The target was a DUF2750 domain-containing protein from Streptomyces.

Target sequence: MGEAEAARAYGRYPELLPEFVRDARGEDGRQVVVLRWEESQELARLSLSRFPAWNSVSLDWSAVPPVESVEWDDGAGFAAVLRRYGAGADAVVVFWGDLSVPTVVMPVDVAVRRAAELWDVGPEFWTYPLDGDVLVEARWGSPVVVGRIPSDPAQAPAPVP

Starting nanobody, numbered sequentially along the chain: QVQLQESGGGLVQAGGSLRLSCTTSGFTSSKTIMSWFRQAPGEEREFVGAILVVVGRTDYADSVEGRFTISRDNAKNTFYLQMNSLKTEDTAVYYCARPRRFEFGPRDPDDYGVWGQGTQVTVSS

Co-folded model of the target and the binder:
């Protein structure tokens, strides 16, 4: 998919975001920022887009070996990983495998508390603790994977459409 | 502890320009959401604008839209308010402030937990 085509598809279905995000008056929802396409791409260039990928939703972990893989059976394992790797960060960026769901930024403690609801949005997503050097991949039926962000941009297409 | 200090205020003629600075200490990360407020004598503090540092998104009060610009210099932990086409009604003490929560641009001063001491801007006719 070309960049202009991806930009038009981006964020078309914000109703697919979790209810706590869509509840802008709620304690947690008011702390979530929904990103524009250009803002999402800026943050992806610092994180997700630096990883080699097999396709738009699958990172190549053989090319960039994980720092850690953590077994889990619902949102609890993801929450535990976020707590450990996000401890020094104020906020995390959440990139969805489904481009039509817009990228969001939220406090780490909100993401940890709402991990099960983030998990329910779709089969894969990535979190980037801001100012950090890791990316966390969450995928249904797989371990949660933590990878150190490469210093050079990847040549392969990013997992964003 | 986060601390904020404004500078750059002064006397300027209507139609002129002035740039205020807000220097932060104790924290420099993307958690910083920065707002500018102003307070004229006898008035409540009024929202001027905000910046979401991580992506540079800004939002402004209607009264200053198109005339004021907020920007950042992450290397120096400094945020700026560039004020152009100044009017006498822009005369106020200008404050930078940080919200209590990670929340972009709340208008209510009570949602802010850290304030600078303020810098006076006086616009003469």
């Amino acid at each position: 998919m070309g960049e202009a085509e991806a930009a038009r598809a981006y964020g078309r279905y914000p109703e697919l975001l979790p209810e706590f995000v869509r509840d802008a008056r709620g304690e947690d929802g008011r702390q979530v920022v929904v990103l524009r396409w250009e803002e999402s791409q800026e943050l992806a260039r610092l994180s997700l887009s630096r990883f080699p990928a097999w396709n738009s939703v699958s990172l190549d972990w053989s090319a960039v070996p994980p720092v850690e893989s953590v077994e889990w059976d619902d949102g609890a394992g993801f929450a535990a990983v976020l707590r450990r790797y996000g401890a020094g960060a104020d906020a995390v960026v959440v990139f969805w495998g489904d481009l039509s769901v817009p990228t969001v930024v939220m406090p780490v403690d909100v993401a940890v508390r709402r991990a099960a609801e983030l998990w329910d949005v779709g089969p894969e997503f990535w979190t980037y603790p801001l100012d950090g050097d890791v990316l966390v991949e969450a995928r249904w039926g797989s371990p949660v994977v933590v990878g150190r962000i490469p210093s050079d941009p990847a040549q392969a297409p990013a997992p964003v459409p | 502890q986060v601390q904020l200090q404004e500078s750059g205020g002064g006397l300027v003629q209507a139609g002129g320009s002035l740039r205020l600075s807000c220097t932060t200490s104790g924290f420099t990360s993307s958690k910083t959401i920065m707002s500018w407020f102003r307070q004229a004598p006898g008035e409540e503090r009024e929202f001027v604008g905000a910046i979401l540092v991580v992506v540079g998104r800004t939002d402004y009060a209607d009264s200053v839209e198109g005339r004021f610009t907020i920007s950042r210099d992450n290397a120096k932990n400094t945020f700026y308010l560039q004020m152009n086409s100044l009017k006498t009604e822009d005369t106020a003490v200008y404050y930078c402030a940080r919200p209590r929560r990670f929340e972009f641009g709340p208008r209510d001063p009570d949602d802010y937990g850290v304030w600078g001491q303020g810098t006076q801007v006086t616009v003469s006719s």

All structures and binding effects described here were computed, not measured.

The first candidate carried three binder mutations: serine 29 to glycine, leucine 52 to phenylalanine and glutamate 103 to histidine. Ser29 had grazed the target's Asp90, Leu52 had rested against its Val33, and Glu103 had formed a salt bridge with its Arg30. The set was annotated as strongly affinity-reducing in prediction. No reliable binding pose emerged, so contacts could not explain the loss, and the starting design remained the incumbent.

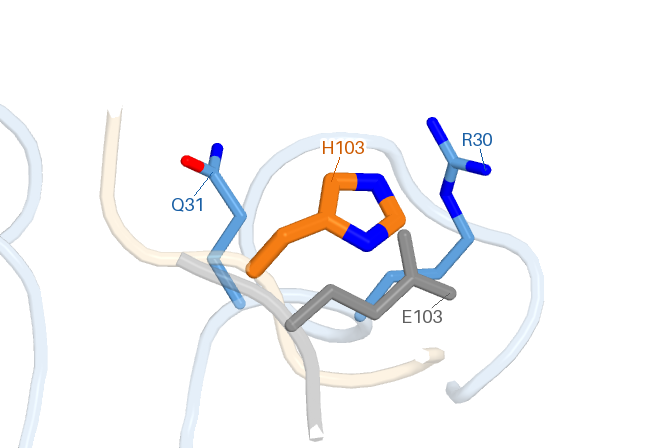
Glutamate 103 to histidine near target Arg30 and Gln31, with the old side chain gray, the new one orange and target residues blue. In every panel, a dashed line is a polar contact in that particular model; a bond that most other predictions lack is treated as absent in the text.

The next candidate paired leucine 52 to phenylalanine with proline 109 to glutamate. Leu52, in CDR2, had touched target Val33, while Pro109, in CDR3, had no regular partner. Predicted affinity worsened sharply. The complex could not be modelled with confidence, and the effects of the two mutations could not be separated.

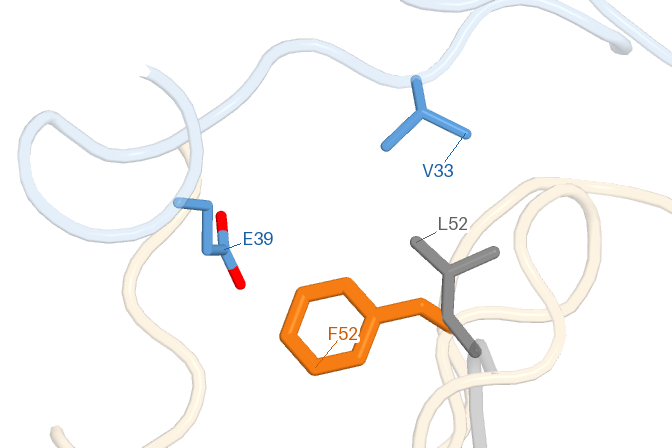
Leucine 52 to phenylalanine, with target Val33 and Glu39.

Valine 54 to isoleucine came with proline 106 to serine. Val54, in CDR2, had lain against target Leu43 and Leu130, whereas Pro106, in CDR3, had made no lasting contact. With this pair, the binder was predicted to grip the target better, and it became the incumbent. Ile54 kept both leucine contacts, Ser106 stayed unengaged, and binder Phe102 gained contact with target Val33. The larger isoleucine may have filled the hydrophobic patch more fully, although removing the proline could also have let CDR3 settle differently.

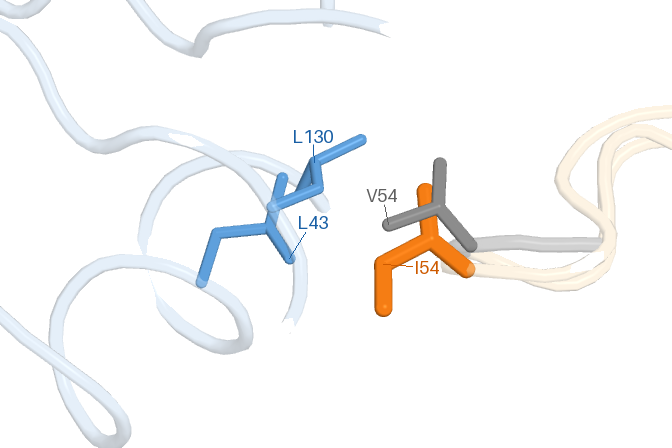
Valine 54 to isoleucine, with target Leu43 and Leu130.

Valine 55 to arginine and arginine 57 to tyrosine both altered CDR2. Val55 had contacted target Glu39 and Leu43. Arg57 had hydrogen-bonded to the target's Val34 backbone and paired with Glu39, close to the like-charged Arg36. Once these mutations were introduced, the nanobody became a much weaker predicted binder, with no dependable pose. Moving the positive charge to a partly hydrophobic site may have spoiled both the packing and the salt bridge.

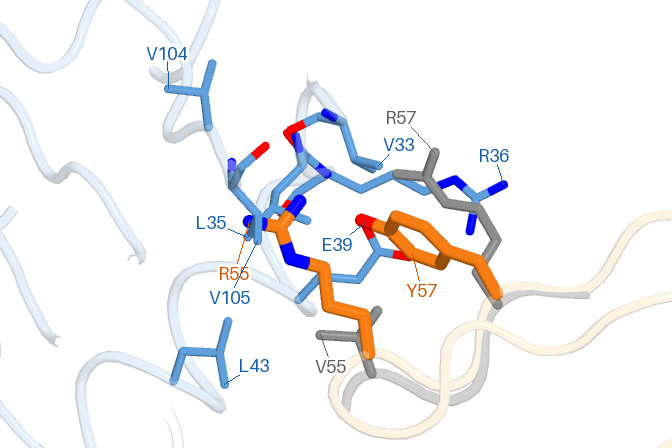
Valine 55 to arginine and arginine 57 to tyrosine, overlaid on the earlier pose near target Arg36, Glu39 and Leu43.

Leucine 52 to phenylalanine and glutamate 103 to histidine were then applied to the incumbent, where Leu52 touched target Val33 and Glu103 paired with target Arg30. The prediction marked them as affinity-enhancing, and both were carried forward. Phe52 reached target Val33, Val105 and Leu130, and His103 lay against Arg30 and Gln31. Binder Lys31 picked up target Asp131, Ile54 reached target Leu46, and Arg101 exchanged a salt bridge with target Glu27 for a hydrogen bond to Gln31. Broader packing plausibly outweighed the lost charge pairs. The same mutations had fared badly in the first candidate, which had Gly29 and lacked Ile54 and Ser106, so their effect appeared to depend on the surrounding sequence.

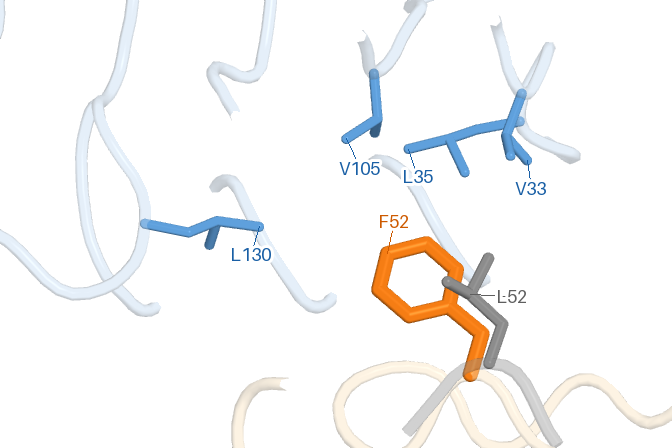
Leucine 52 to phenylalanine, with target Val33, Leu35, Val105 and Leu130.

Threonine 32 to tyrosine was combined with phenylalanine 52 to tyrosine. Thr32, in CDR1, had only brushed target Asp90, while Phe52 had covered target Val33, Val105 and Leu130. Computed affinity fell steeply, and no trustworthy pose was found. Burying a hydroxyl among those nonpolar residues may have been costly, though the added bulk at position 32 could have contributed.

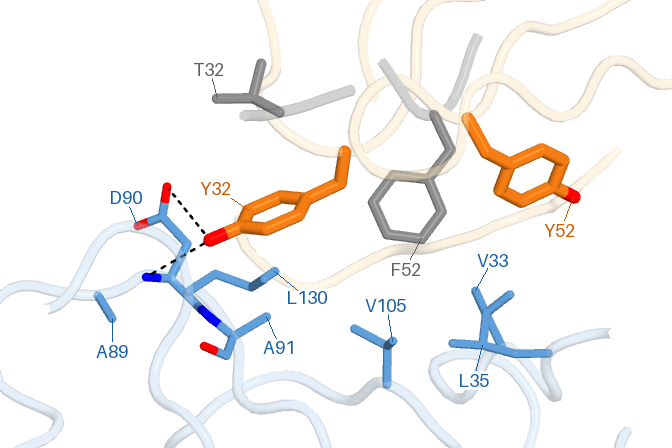
Threonine 32 and phenylalanine 52 each to tyrosine, with target Val33, Asp90, Val105 and Leu130.

Another candidate joined threonine 32 to tyrosine, arginine 57 to glutamine and histidine 103 to aspartate. On the target, Thr32 had skimmed Asp90, Arg57 had held Val34 and Glu39, and His103 had met Arg30 and Gln31. With these mutations, the modelled grip was far worse. Tyr32 contacted target Asp90 and Leu130, Gln57 hydrogen-bonded to both of arginine's partners, and Asp103 formed a salt bridge with target Arg30. However, the pose shifted, and the contacts of Lys31, Ile54 and Arg98 with target Asp131, Leu46 and Asp90, respectively, disappeared. Reasonable local interactions apparently did not make up for the shift and the missing charge at position 57.

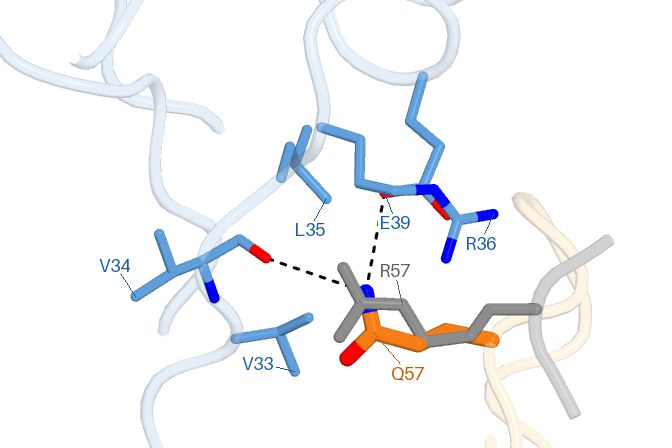
Arginine 57 to glutamine, with target Val34, Arg36 and Glu39.

Arginine 57 to leucine accompanied phenylalanine 102 to tyrosine. Arg57 had bonded to target Val34 and Glu39, and Phe102, in CDR3, had nestled among target Val33, Ala91, Val105, Met106 and Pro107. Once both were in place, the binder was expected to be far weaker, and it could not be placed reliably. Each mutation probably mismatched its site, as leucine removed polar bonds and tyrosine brought a hydroxyl to a nonpolar patch.

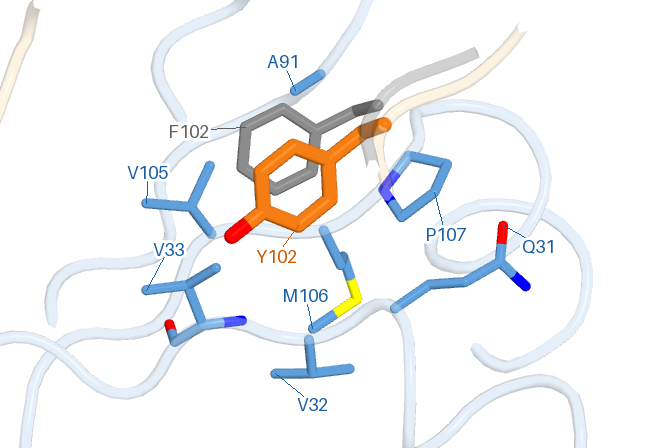
Phenylalanine 102 to tyrosine, overlaid on the earlier pose near target Val33, Ala91, Val105 and Pro107.

Threonine 32 to asparagine and arginine 57 to tryptophan replaced one residue at the edge of target Asp90 and another bonded to target Val34 and Glu39. The computed annotation was strongly affinity-reducing. No convincing complex formed, perhaps because the rigid, uncharged indole could not reproduce arginine's interactions, although Asn32 was not tested alone.

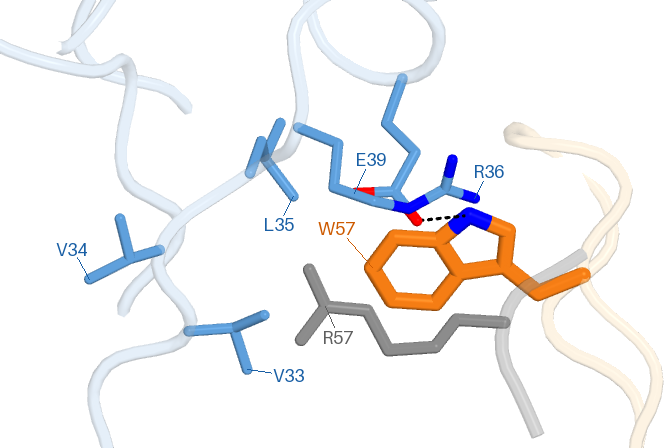
Arginine 57 to tryptophan, with target Val34, Arg36 and Glu39.

Phenylalanine 52 to histidine was logged with valine 55 to isoleucine. Phe52 had sat against target Val33, Val105 and Leu130, and Val55 against the helix bearing Glu39 and Leu43. Predicted affinity worsened greatly, leaving the pose uncertain. Histidine may have been too polar for its patch, or isoleucine too large beside the helix.

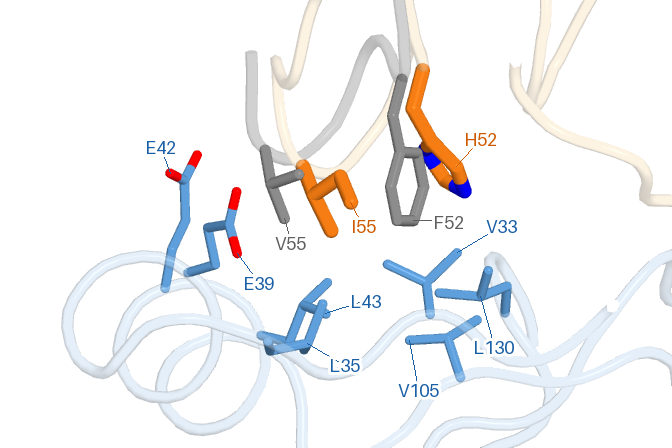
Valine 55 to isoleucine and phenylalanine 52 to histidine, with target Val33, Glu39, Leu43 and Val105.

Threonine 32 to alanine and arginine 98 to leucine both concerned target Asp90, which Thr32 had touched lightly and Arg98, in CDR3, had held in a salt bridge. With them, the binder was predicted to grip about as well as before, and the incumbent stayed. Ala32 grazed target Asp90 and Leu130, Leu98 had no steady partner, and Lys31 lost target Asp131. The salt bridge therefore seemed dispensable, at least alongside Ala32.

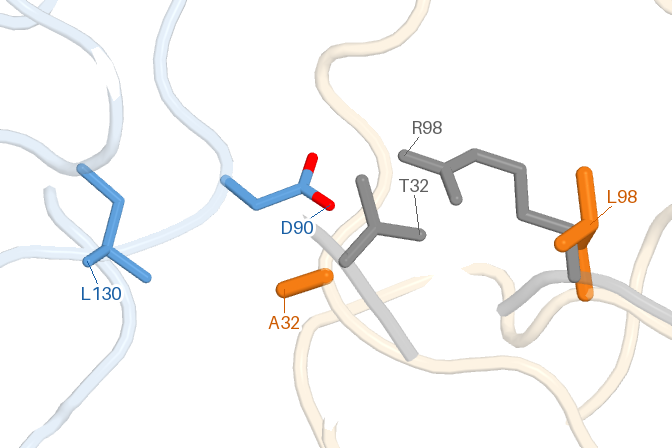
Threonine 32 to alanine and arginine 98 to leucine, with target Asp90 and Leu130.

The next mutations were lysine 31 to tyrosine, phenylalanine 52 to tyrosine and arginine 101 to methionine. Lys31 had touched target Asp131, and Phe52 the patch around target Val33. Arg101 had hydrogen-bonded to the target's Gln31, leaned on Pro107 and paired with Asp109, near the like-charged Arg113. Once all three were introduced, modelled binding became much weaker, without a credible pose. The hydroxyl at position 52 and the loss of Arg101's polar bonds were both plausible causes.

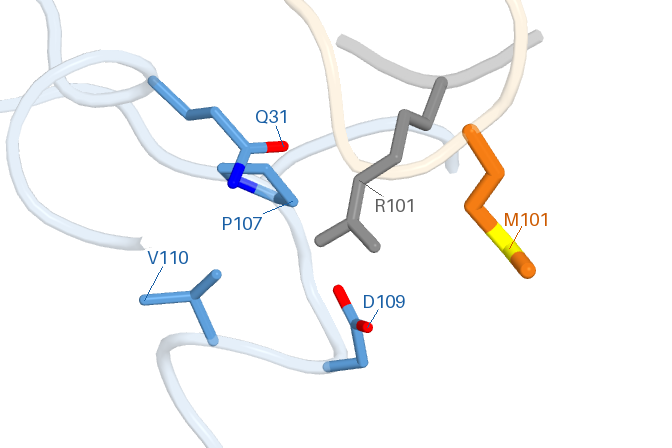
Arginine 101 to methionine, overlaid on the earlier pose near target Gln31, Pro107 and Asp109.

Phenylalanine 27 to methionine, threonine 32 to serine and arginine 57 to proline followed. The two CDR1 residues had been in marginal contact with target Asp90, while Arg57 had engaged target Val34 and Glu39. The prediction classed the set as heavily affinity-reducing. Met27 had no stable contact, Ser32 still brushed Asp90, and Pro57 rested on target Val33 and Glu39 without arginine's bonds. Ile54, Arg98 and His103 lost target Leu46, Asp90 and Arg30, respectively, suggesting a loosening across the interface.

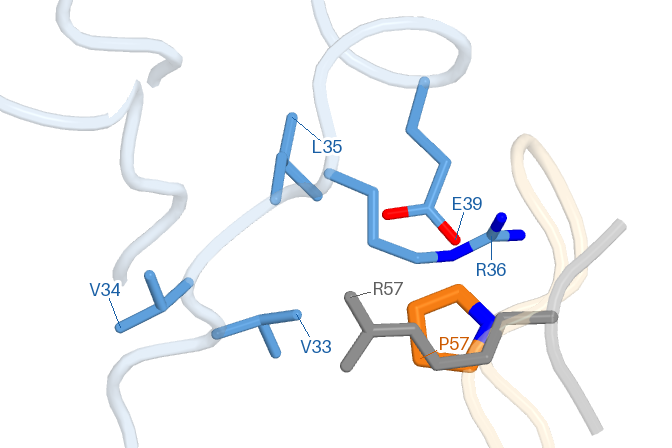
Arginine 57 to proline, with target Val33, Val34 and Glu39.

Arginine 101 to serine and phenylalanine 102 to tyrosine changed neighbours in CDR3. Arg101 had reached target Gln31, Pro107 and Asp109, and Phe102 the nonpolar surface around target Val105. Expected affinity dropped a long way, and the model found no secure placement. Serine was probably too short to replace arginine, and the tyrosine hydroxyl may have added a burial cost.

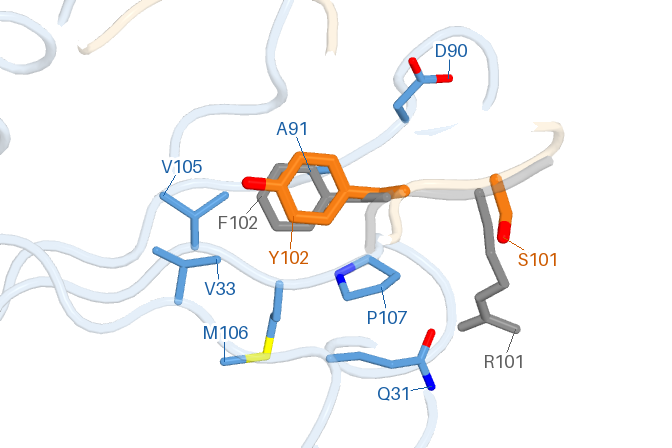
Phenylalanine 102 to tyrosine and arginine 101 to serine, with target Gln31, Val105 and Pro107.

Lysine 31 to valine, arginine 98 to histidine and phenylalanine 102 to valine replaced residues that had contacted target Asp131, Asp90 and the Val105 patch, respectively. With this trio, the predicted grip was far poorer and the pose unresolved. Valine likely could not fill the space of the phenyl ring, though two positive charges were removed as well.

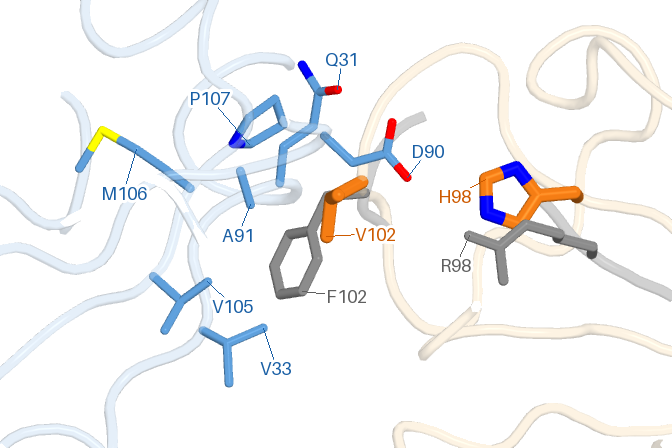
Phenylalanine 102 to valine and arginine 98 to histidine, with target Asp90, Ala91, Val105 and Pro107.

Valine 55 to glycine, arginine 57 to serine and phenylalanine 102 to tyrosine came together. On the target, Val55 had met Glu39 and Leu43, Arg57 had held Val34 and Glu39, and Phe102 had covered the Val105 patch. Once mutated, the nanobody became a far weaker binder in prediction. No well-defined pose remained, plausibly because CDR2 lost packing and charge while CDR3 gained an awkward hydroxyl.

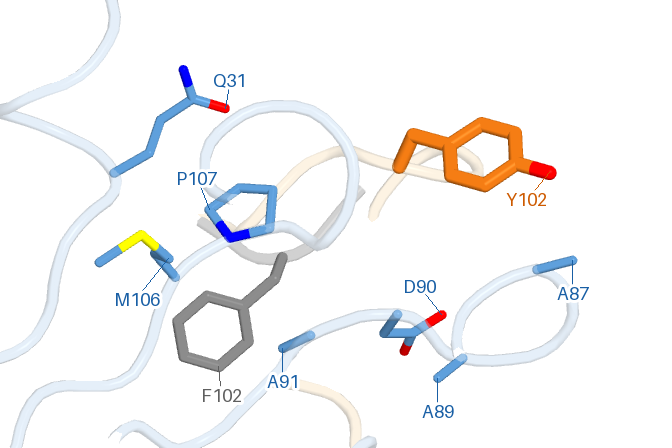
Phenylalanine 102 to tyrosine, overlaid on the earlier pose near target Ala91, Met106 and Pro107.

Serine 29 to glycine, threonine 32 to leucine and aspartate 110 to alanine involved little existing contact: Thr32 had grazed target Asp90, and the other two had no consistent partner. The computed annotation was affinity-enhancing, and this candidate became the incumbent. Leu32 settled against target Asp90 and Leu130, Gly29 and Ala110 stayed unengaged, and Lys31 lost target Asp131. Leucine's added packing was the most visible explanation, but indirect effects of the other two mutations could not be excluded.

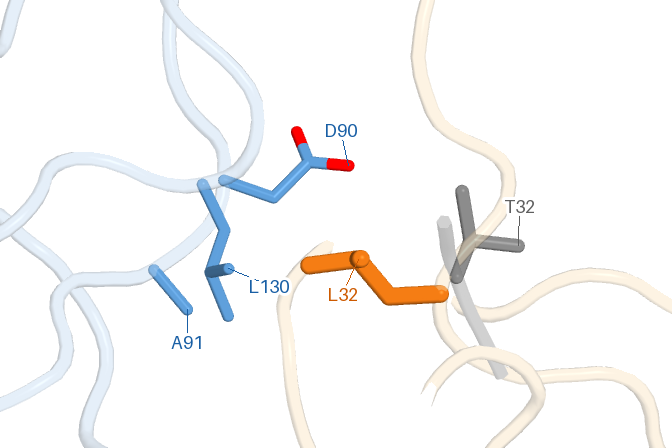
Threonine 32 to leucine, with target Asp90, Ala91 and Leu130.

That candidate was the best overall, with a confidently modelled interface and far better predicted binding than the starting nanobody. It carried Gly29, Leu32, Phe52, Ile54, His103, Ser106 and Ala110.

Final sequence: QVQLQESGGGLVQAGGSLRLSCTTSGFTGSKLIMSWFRQAPGEEREFVGAIFVIVGRTDYADSVEGRFTISRDNAKNTFYLQMNSLKTEDTAVYYCARPRRFHFGSRDPADYGVWGQGTQVTVSS

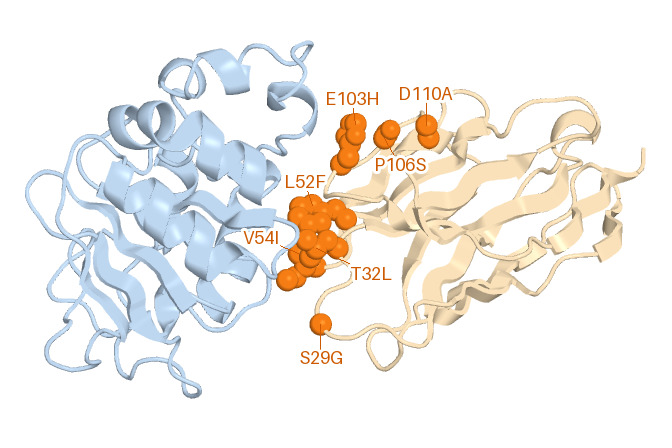
The whole final complex, with the target pale blue, the binder pale orange and side chains that differ from the start as orange spheres.

Taken together, the predictions favored a hydrophobic centre flanked by polar bonds. Phenylalanines at binder positions 52 and 102 covered target Val33 and Val105, with Phe102 extending to Ala91, Met106 and Pro107 and binder Phe104 also touching Val33. Aliphatic side chains suited the surrounding sites: Ile54 on target Leu43 and Leu46, Val55 on Glu39 and Leu43, and Leu32 on Asp90 and Leu130. Arginine was favored at position 57, for the target's Val34 backbone and Glu39, and at 101, for its Gln31 and Asp109. His103 fitted beside target Arg30 and Gln31, and salt bridges from positions 98 and 103 appeared less important.

The predictions disfavored every candidate that replaced Val55, Arg57, Arg101 or Phe102, or put tyrosine or histidine at position 52. Those mutations always came with others, so the case for avoiding them was strongest where the pattern recurred most, at Arg57 and Phe102. Sequence context also counted: all three mutations of the poorly rated first candidate ended up in the design the predictions favored most.